# Side-chain swaps in a minibinder against 11945_t:CDS:1

A phenylalanine in a proline-rich loop was the most distinctive residue of the site on 11945_t:CDS:1, a Glomeromycetes protein or one domain of it. Nothing was tested at the bench; all structures and binding effects were computed.

Target: MSQKLSSTCYSTSSVSKTNLLSSLSSPSRSTKKRSIEIQAPTVLTCLTPKTCQLITIEYSIHACSSRLSRELEKVFPEVAADLGRCLVVPTFQKCEHDLVGVGPLVDKERDAKLEAFIEWGTSICEKLRQYGHWADITDPASGFPVFSSPGPSMYPDVEGAQQLLKYDVQNAGCCHILLHPQWGSKNYPATLFTTADADTLKNVISDCFRTESSKESY

Starting minibinder: MRKAIVSIEDEDGSSSMVLRPEGEGYALRVSSDGKTVVIEFDREFVESMSLWDKRVLLFSILMELHRSGIISKDKLTSLFRRLHEELRR

In silico complex, binder last:
Amino acid sequence: MSQKLSSTCYSTSSVSKTNLLSSLSSPSRSTKKRSIEIQAPTVLTCLTPKTCQLITIEYSIHACSSRLSRELEKVFPEVAADLGRCLVVPTFQKCEHDLVGVGPLVDKERDAKLEAFIEWGTSICEKLRQYGHWADITDPASGFPVFSSPGPSMYPDVEGAQQLLKYDVQNAGCCHILLHPQWGSKNYPATLFTTADADTLKNVISDCFRTESSKESY
Amino acid sequence: MRKAIVSIEDEDGSSSMVLRPEGEGYALRVSSDGKTVVIEFDREFVESMSLWDKRVLLFSILMELHRSGIISKDKLTSLFRRLHEELRR
Repeated sequence: MSQKLSSTCYSTSSVSKTNLLSSLSSPSRSTKKRSIEIQAPTVLTCLTPKTCQLITIEYSIHACSSRLSRELEKVFPEVAADLGRCLVVPTFQKCEHDLVGVGPLVDKERDAKLEAFIEWGTSICEKLRQYGHWADITDPASGFPVFSSPGPSMYPDVEGAQQLLKYDVQNAGCCHILLHPQWGSKNYPATLFTTADADTLKNVISDCFRTESSKESY
Repeated sequence: MRKAIVSIEDEDGSSSMVLRPEGEGYALRVSSDGKTVVIEFDREFVESMSLWDKRVLLFSILMELHRSGIISKDKLTSLFRRLHEELRR
């Protein structure tokens, strides 16, 4: 086992069953719902709470379809009964480098974005849990929950976001690259989950992070 | 004894995972309920790992040890939580 765990293809670290797309692409039910967009993609520029990194992060809020909630039962088995009302929050951080590349600068940025997402996401999850709601993030590197007991499946951030947001995905050999509409391949995908209601989630994000730091919002 | 780069154990001490220099390389020692697995790594492999690489490697090893019956689900859950805490530093 002398192979270095590659940082060049981070979507392949998600070894979930790859049939998220195939099982959800066939609308065989009487309802036509796949997932419902509750909040359109919104961009924040904010400081991370512990390390005070200035980041640009896009998030959107979606209600789970019944198919997605069944797949999430394999990621979060301890809350399976509540996943029918789960909100899924795909996020993308704007990157300076193309993070499917190789090299020490790419590695450094990938680690920085990982740490920033962990800080951003845990701040939100801790507040939501303080209010009595379940919330979690998946670790973008391992695909397993950060707060909850792990299930047998990892969450595949890129494939999950593709289903929710209709962003393009490019096959780049060993991995799938999500193409952000404004940032192209220079993005870092990661995902937050909660069974809180949408208004509570929106208020918590707003309270945790102010986008009008040194600049007046008017 | 040389300093571990990762060292975790559950609350009752019955399960642990430690990655530390041993000999000319590194050894990952995972113990759970009387069973111990040792995995050896080249020095250069471990010292070149980013935080991303460490998360991919260590969580995957714990999950595979659980799938192979070496770590129970309760112990897996405890070690996962501890590893998330350890790697946030």

The binder's helices 2 and 3 met this residue, target Phe144, while the start of helix 2 reached a target helix bearing Asp111. Each candidate was built on the best design so far, called the template, and compared with it.

## Helices 2 and 3 along the target loops

Incorporating Asp53→Ala and Arg67→Glu, both in helix 2, was predicted to leave affinity about unchanged. Position 53 only grazed target Leu5 in either form. Glu67 lost the arginine's hydrogen bond to the target Pro152 backbone, suggesting that this bond was dispensable.

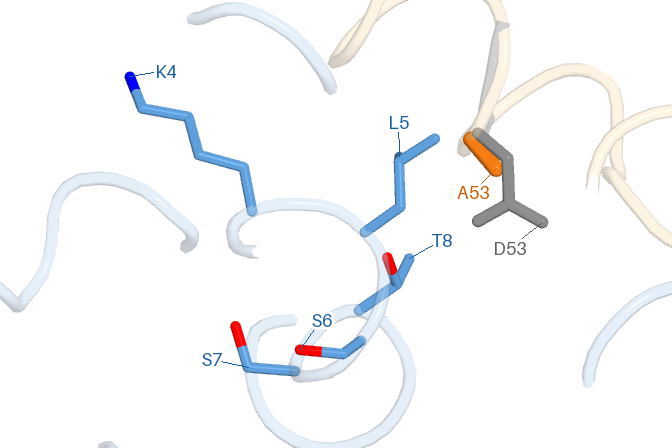
Asp53→Ala near target Leu5 and Ser6, with the old side chain gray, the new one orange and target residues blue. Each close-up shows one of several predicted models, with close polar atoms joined by dashes; the text counts only contacts that most of the models share.

Within the binder, Leu57→Ile in helix 2 and Phe80→Thr in helix 3 greatly decreased predicted affinity. Ile57 lost contact with target Leu5, and the binder shifted. Phe80 had rested against target Phe144 and Pro150, whereas the small, polar threonine only brushed Pro150, plausibly leaving a hydrophobic gap.

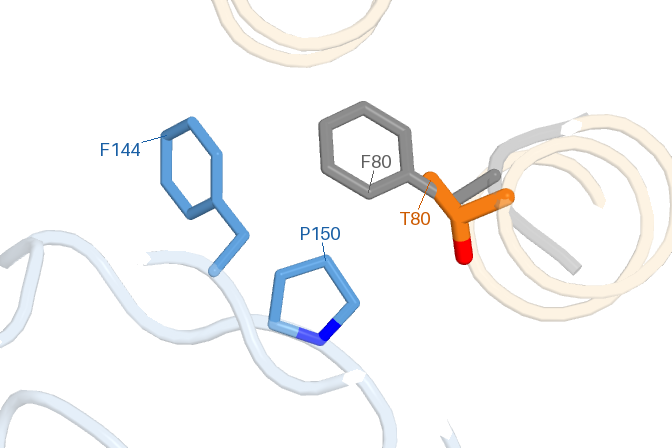
Phe80→Thr beside target Phe144 and Pro150.

The variant with Val56→Ala and Ser60→His, modelled on the target, was seemingly a stronger binder and became the template. Ala56 still touched target Ala141. Ser60 had lacked steady contacts, but histidine reached target Tyr10, Ser142 and Phe144 and hydrogen-bonded to the Ser142 backbone. Its polar ring suited this mixed surface, although neither helix 2 swap was tested alone.

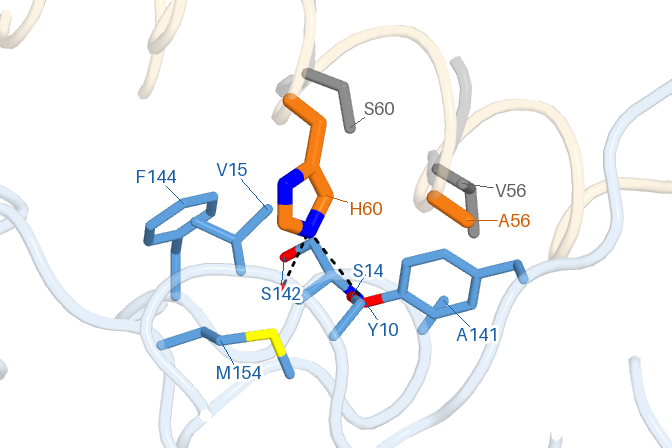
Ser60→His and Val56→Ala near target Tyr10, Ala141, Ser142 and Phe144.

Arg67→Lys with Lys73→Gln probably tightened binding, and both were carried forward. Lys67 kept the hydrogen bond to the target Pro152 backbone and added packing on that proline, as did binder Met63. Gln73, in helix 3, retained the bond to the target Pro150 backbone. A closer fit along the loop may explain the gain.

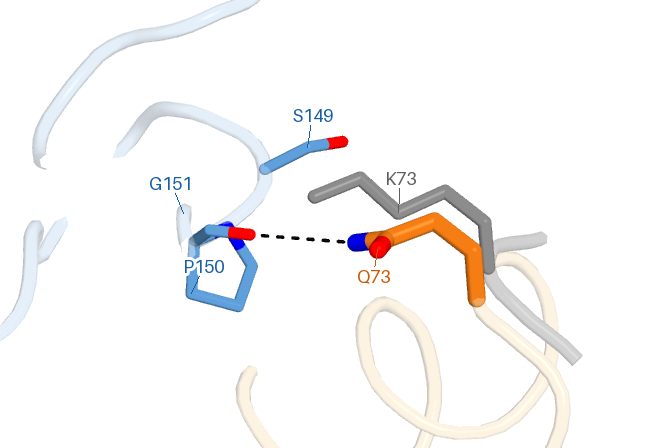
Lys73→Gln beside target Ser149, Pro150 and Gly151.

## The Asp111 helix and the Pro150 patch

Against the template, Leu51→Pro with Leu76→Val likely lost heavily on binding. Leu51, at the start of helix 2, had covered target Asp111, Leu114 and Glu115 and hydrogen-bonded to Asp111 through its backbone. Proline, which has no amide hydrogen, kept only the Asp111 packing. In helix 3, the shorter Val76 scarcely reached target Pro150, which leucine had leaned on. Either loss could have mattered.

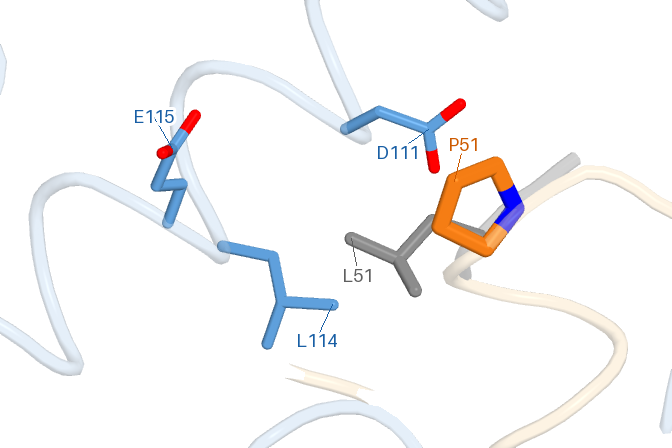
Leu51→Pro facing target Asp111, Leu114 and Glu115.

Introducing Leu57→Val and Phe80→Ile was predicted to reduce affinity sharply. The complex could not be modelled reliably, so the new contacts were unknown. Leu57 had no stable partner in this template, making loss of the Phe80 ring from target Phe144 and Pro150 the likelier cause.

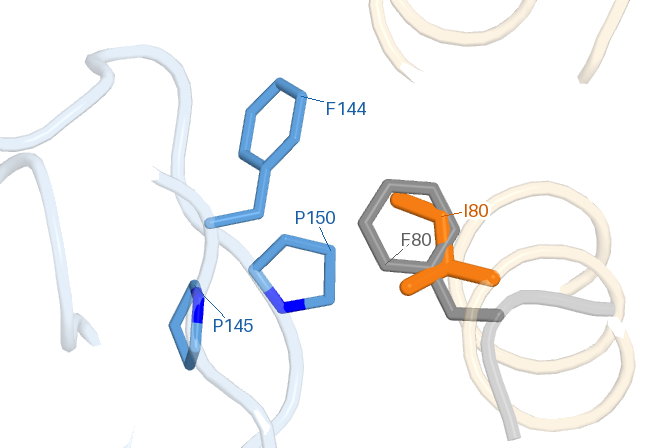
Phe80→Ile near target Phe144, Pro145 and Pro150.

## Helix 2 around Ser142 and its neighbours

The Leu57→Ala and Ser68→Gln changes did not appreciably alter computed affinity. Neither position engaged the target before or after. This tolerance at 57 pointed to position 80 in the earlier losses, although isoleucine and valine also suit helices less well than alanine.

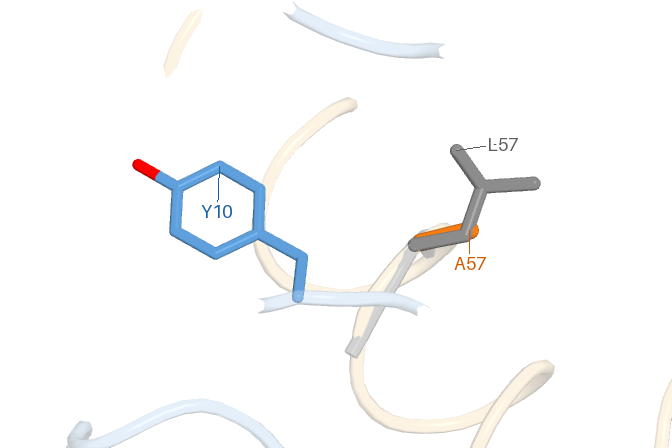
Leu57→Ala with target Tyr10.

The His60→Gly and Glu64→Asp variant appeared no different as a binder in the model. Glycine gave up the histidine's packing and its bond to target Ser142, and the binder shifted; position 64 stayed out of contact. The histidine's contacts therefore seemed less important than they had looked.

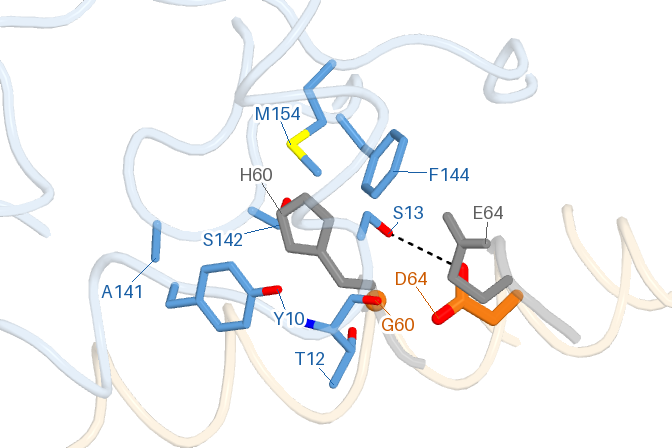
His60→Gly and Glu64→Asp near target Tyr10, Ser142 and Phe144.

His60→Met with Arg89→Tyr probably left binding about as tight. Met60 merely skimmed target Phe144, and the binder again moved. At the C-terminus, Tyr89 settled against target Glu115, which arginine had hardly reached, possibly offsetting a small loss.

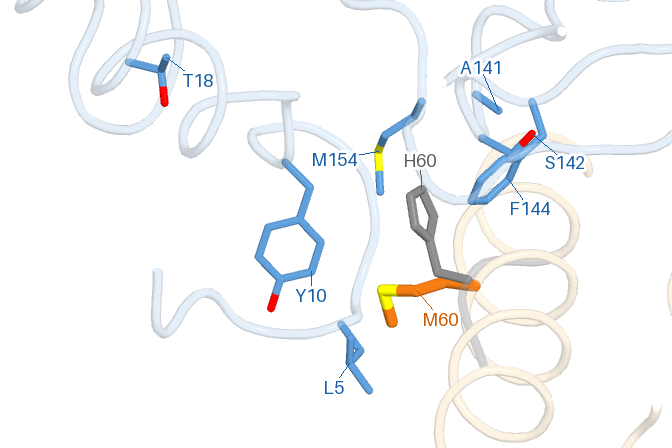
His60→Met near target Tyr10, Ser142 and Phe144.

## The Phe144 loop and the start of helix 2

Compared with the template, Ser68→Met with Phe80→Leu likely bound far more weakly. No dependable arrangement of the complex emerged. Ser68 had made no lasting contact and had tolerated glutamine, so leucine presumably could not replace the flat ring against target Phe144 and Pro150.

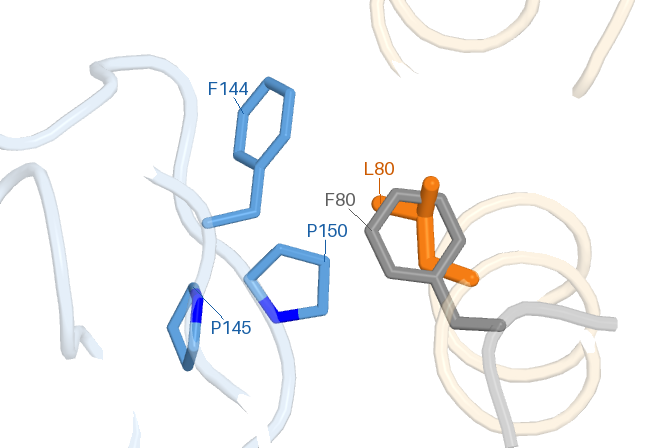
Phe80→Leu near target Phe144, Pro145 and Pro150.

Incorporating Leu51→Tyr and Asp53→Glu was expected to reduce affinity. Tyr51 preserved the backbone bond to target Asp111 and packing on Asp111 and Leu114, but lost Glu115 as the binder shifted. Neither acid at 53 held a contact, suggesting that the bulkier ring at 51 fitted less well than leucine.

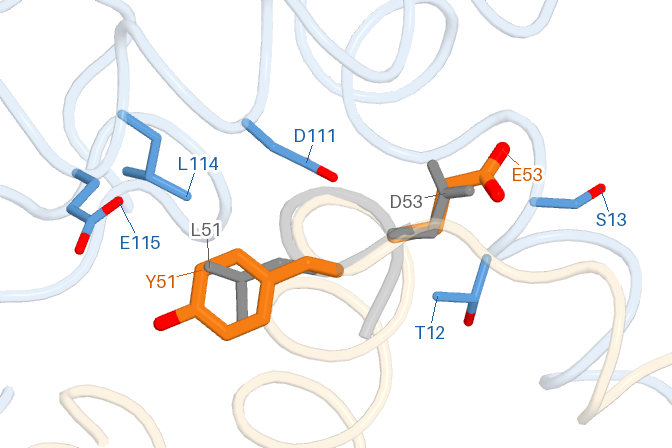
Leu51→Tyr and Asp53→Glu near target Asp111, Leu114 and Glu115.

Within the binder, Phe80→Tyr and Arg89→Gln markedly lowered predicted affinity. Tyr80 kept the ring contacts and added packing and a hydrogen bond at target Pro145, while Gln89 gave up only a glancing contact with target Glu115. However, binder Leu51, His60 and Met63 each lost interactions. Accommodating the hydroxyl may have disturbed the wider interface.

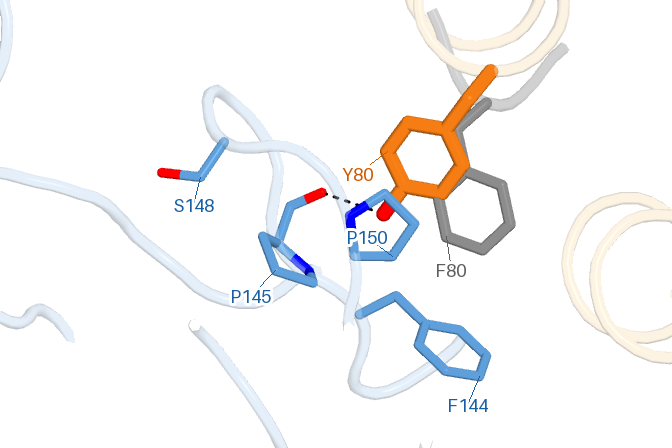
Phe80→Tyr beside target Phe144, Pro145 and Pro150.

The Trp52→Thr and Asp53→Tyr variant was modelled as a stronger binder and became the template. Tryptophan had lain against target Arg110, Leu114 and Ala141. Threonine kept the Arg110 contact and the backbone bond to target Asp111, and added a side-chain bond to that aspartate. A hydroxyl near a helix start is well placed to meet a carboxylate. Tyr53 gained packing on target Tyr10.

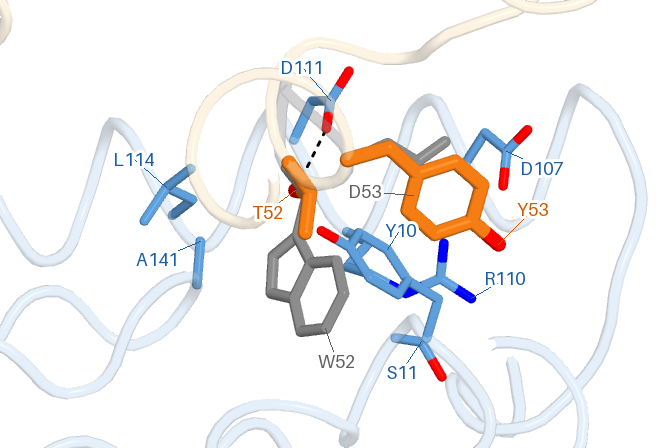
Trp52→Thr and Asp53→Tyr near target Tyr10, Arg110 and Asp111.

## Helix 2 from Tyr10 to Pro152

Restoring the original residues with Tyr53→Asp and His60→Ser probably left binding much the same. Asp53 lost target Tyr10, and Ser60 lost the hold on target Ser142, Phe144 and Met154. By inference, Thr52 had supplied much of the preceding gain.

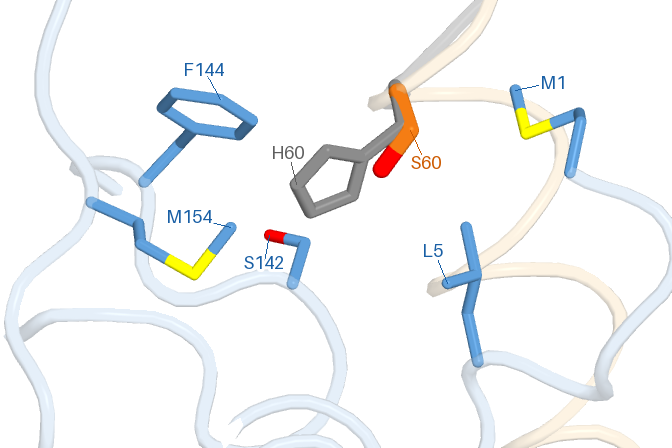
His60→Ser near target Ser142, Phe144 and Met154.

Against the template, His60→Met with Met63→Glu likely lost by a wide margin. Met60 shed the histidine's contacts, but that swap had been tolerated earlier. Met63 had spanned target Phe144, Pro150 and Pro152; glutamate kept only Phe144, and binder Lys67 and Gln73 lost hydrogen bonds to the loop. A charge on this nonpolar patch was the probable cause.

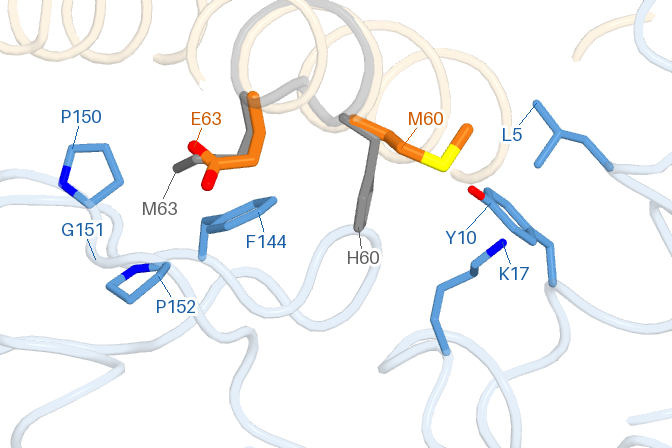
His60→Met and Met63→Glu near target Phe144, Pro150 and Pro152.

Incorporating Thr52→Val and Phe59→Ile was predicted to reduce affinity severely. Valine resembles threonine but lacks its hydroxyl. The binder shifted, and positions 51 and 52 both lost their hydrogen bonds to target Asp111, although binder Ser50 formed one. Ile59 kept the phenylalanine's contact with target Ser142 and added Phe144. Disruption around Asp111 seemed the likelier explanation, though neither swap was isolated.

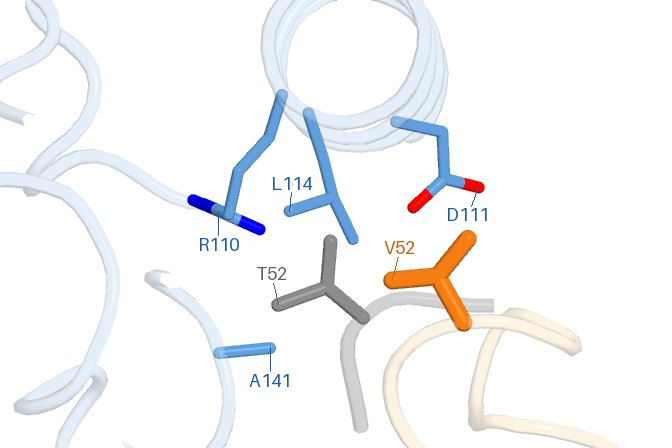
Thr52→Val near target Arg110, Asp111 and Leu114.

## The overall interface

The best design carried Trp52→Thr, Asp53→Tyr, Val56→Ala, Ser60→His, Arg67→Lys and Lys73→Gln. Its interface was modelled with confidence, and it was predicted to bind far better than the starting design.

Final minibinder: MRKAIVSIEDEDGSSSMVLRPEGEGYALRVSSDGKTVVIEFDREFVESMSLTYKRALLFHILMELHKSGIISQDKLTSLFRRLHEELRR

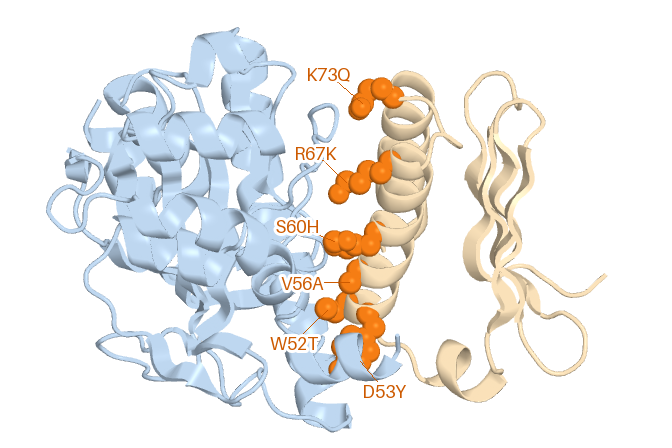
The final complex, with the target pale blue, the binder pale orange and side chains that differ from the start as orange spheres.

The predictions favored a binder anchored in two places. At target Asp111, they favored leucine at binder position 51 and a small hydroxyl-bearing residue at 52, with both backbone amides free to donate hydrogen bonds. Nearby, binder Arg55 formed a salt bridge with target Asp139, but was never varied. On the target's Phe144–Pro152 loop, they favored phenylalanine at 80 and nonpolar side chains such as Met63 and Leu76, bordered by the hydrogen-bond donors Lys67 and Gln73. Binder positions 53 and 60 appeared tolerant despite their contacts.

Although swaps always came in pairs, the predictions argued against proline or tyrosine at 51, valine at 52, a negative charge at 63, a shorter side chain at 76, and every tested replacement of Phe80, even tyrosine.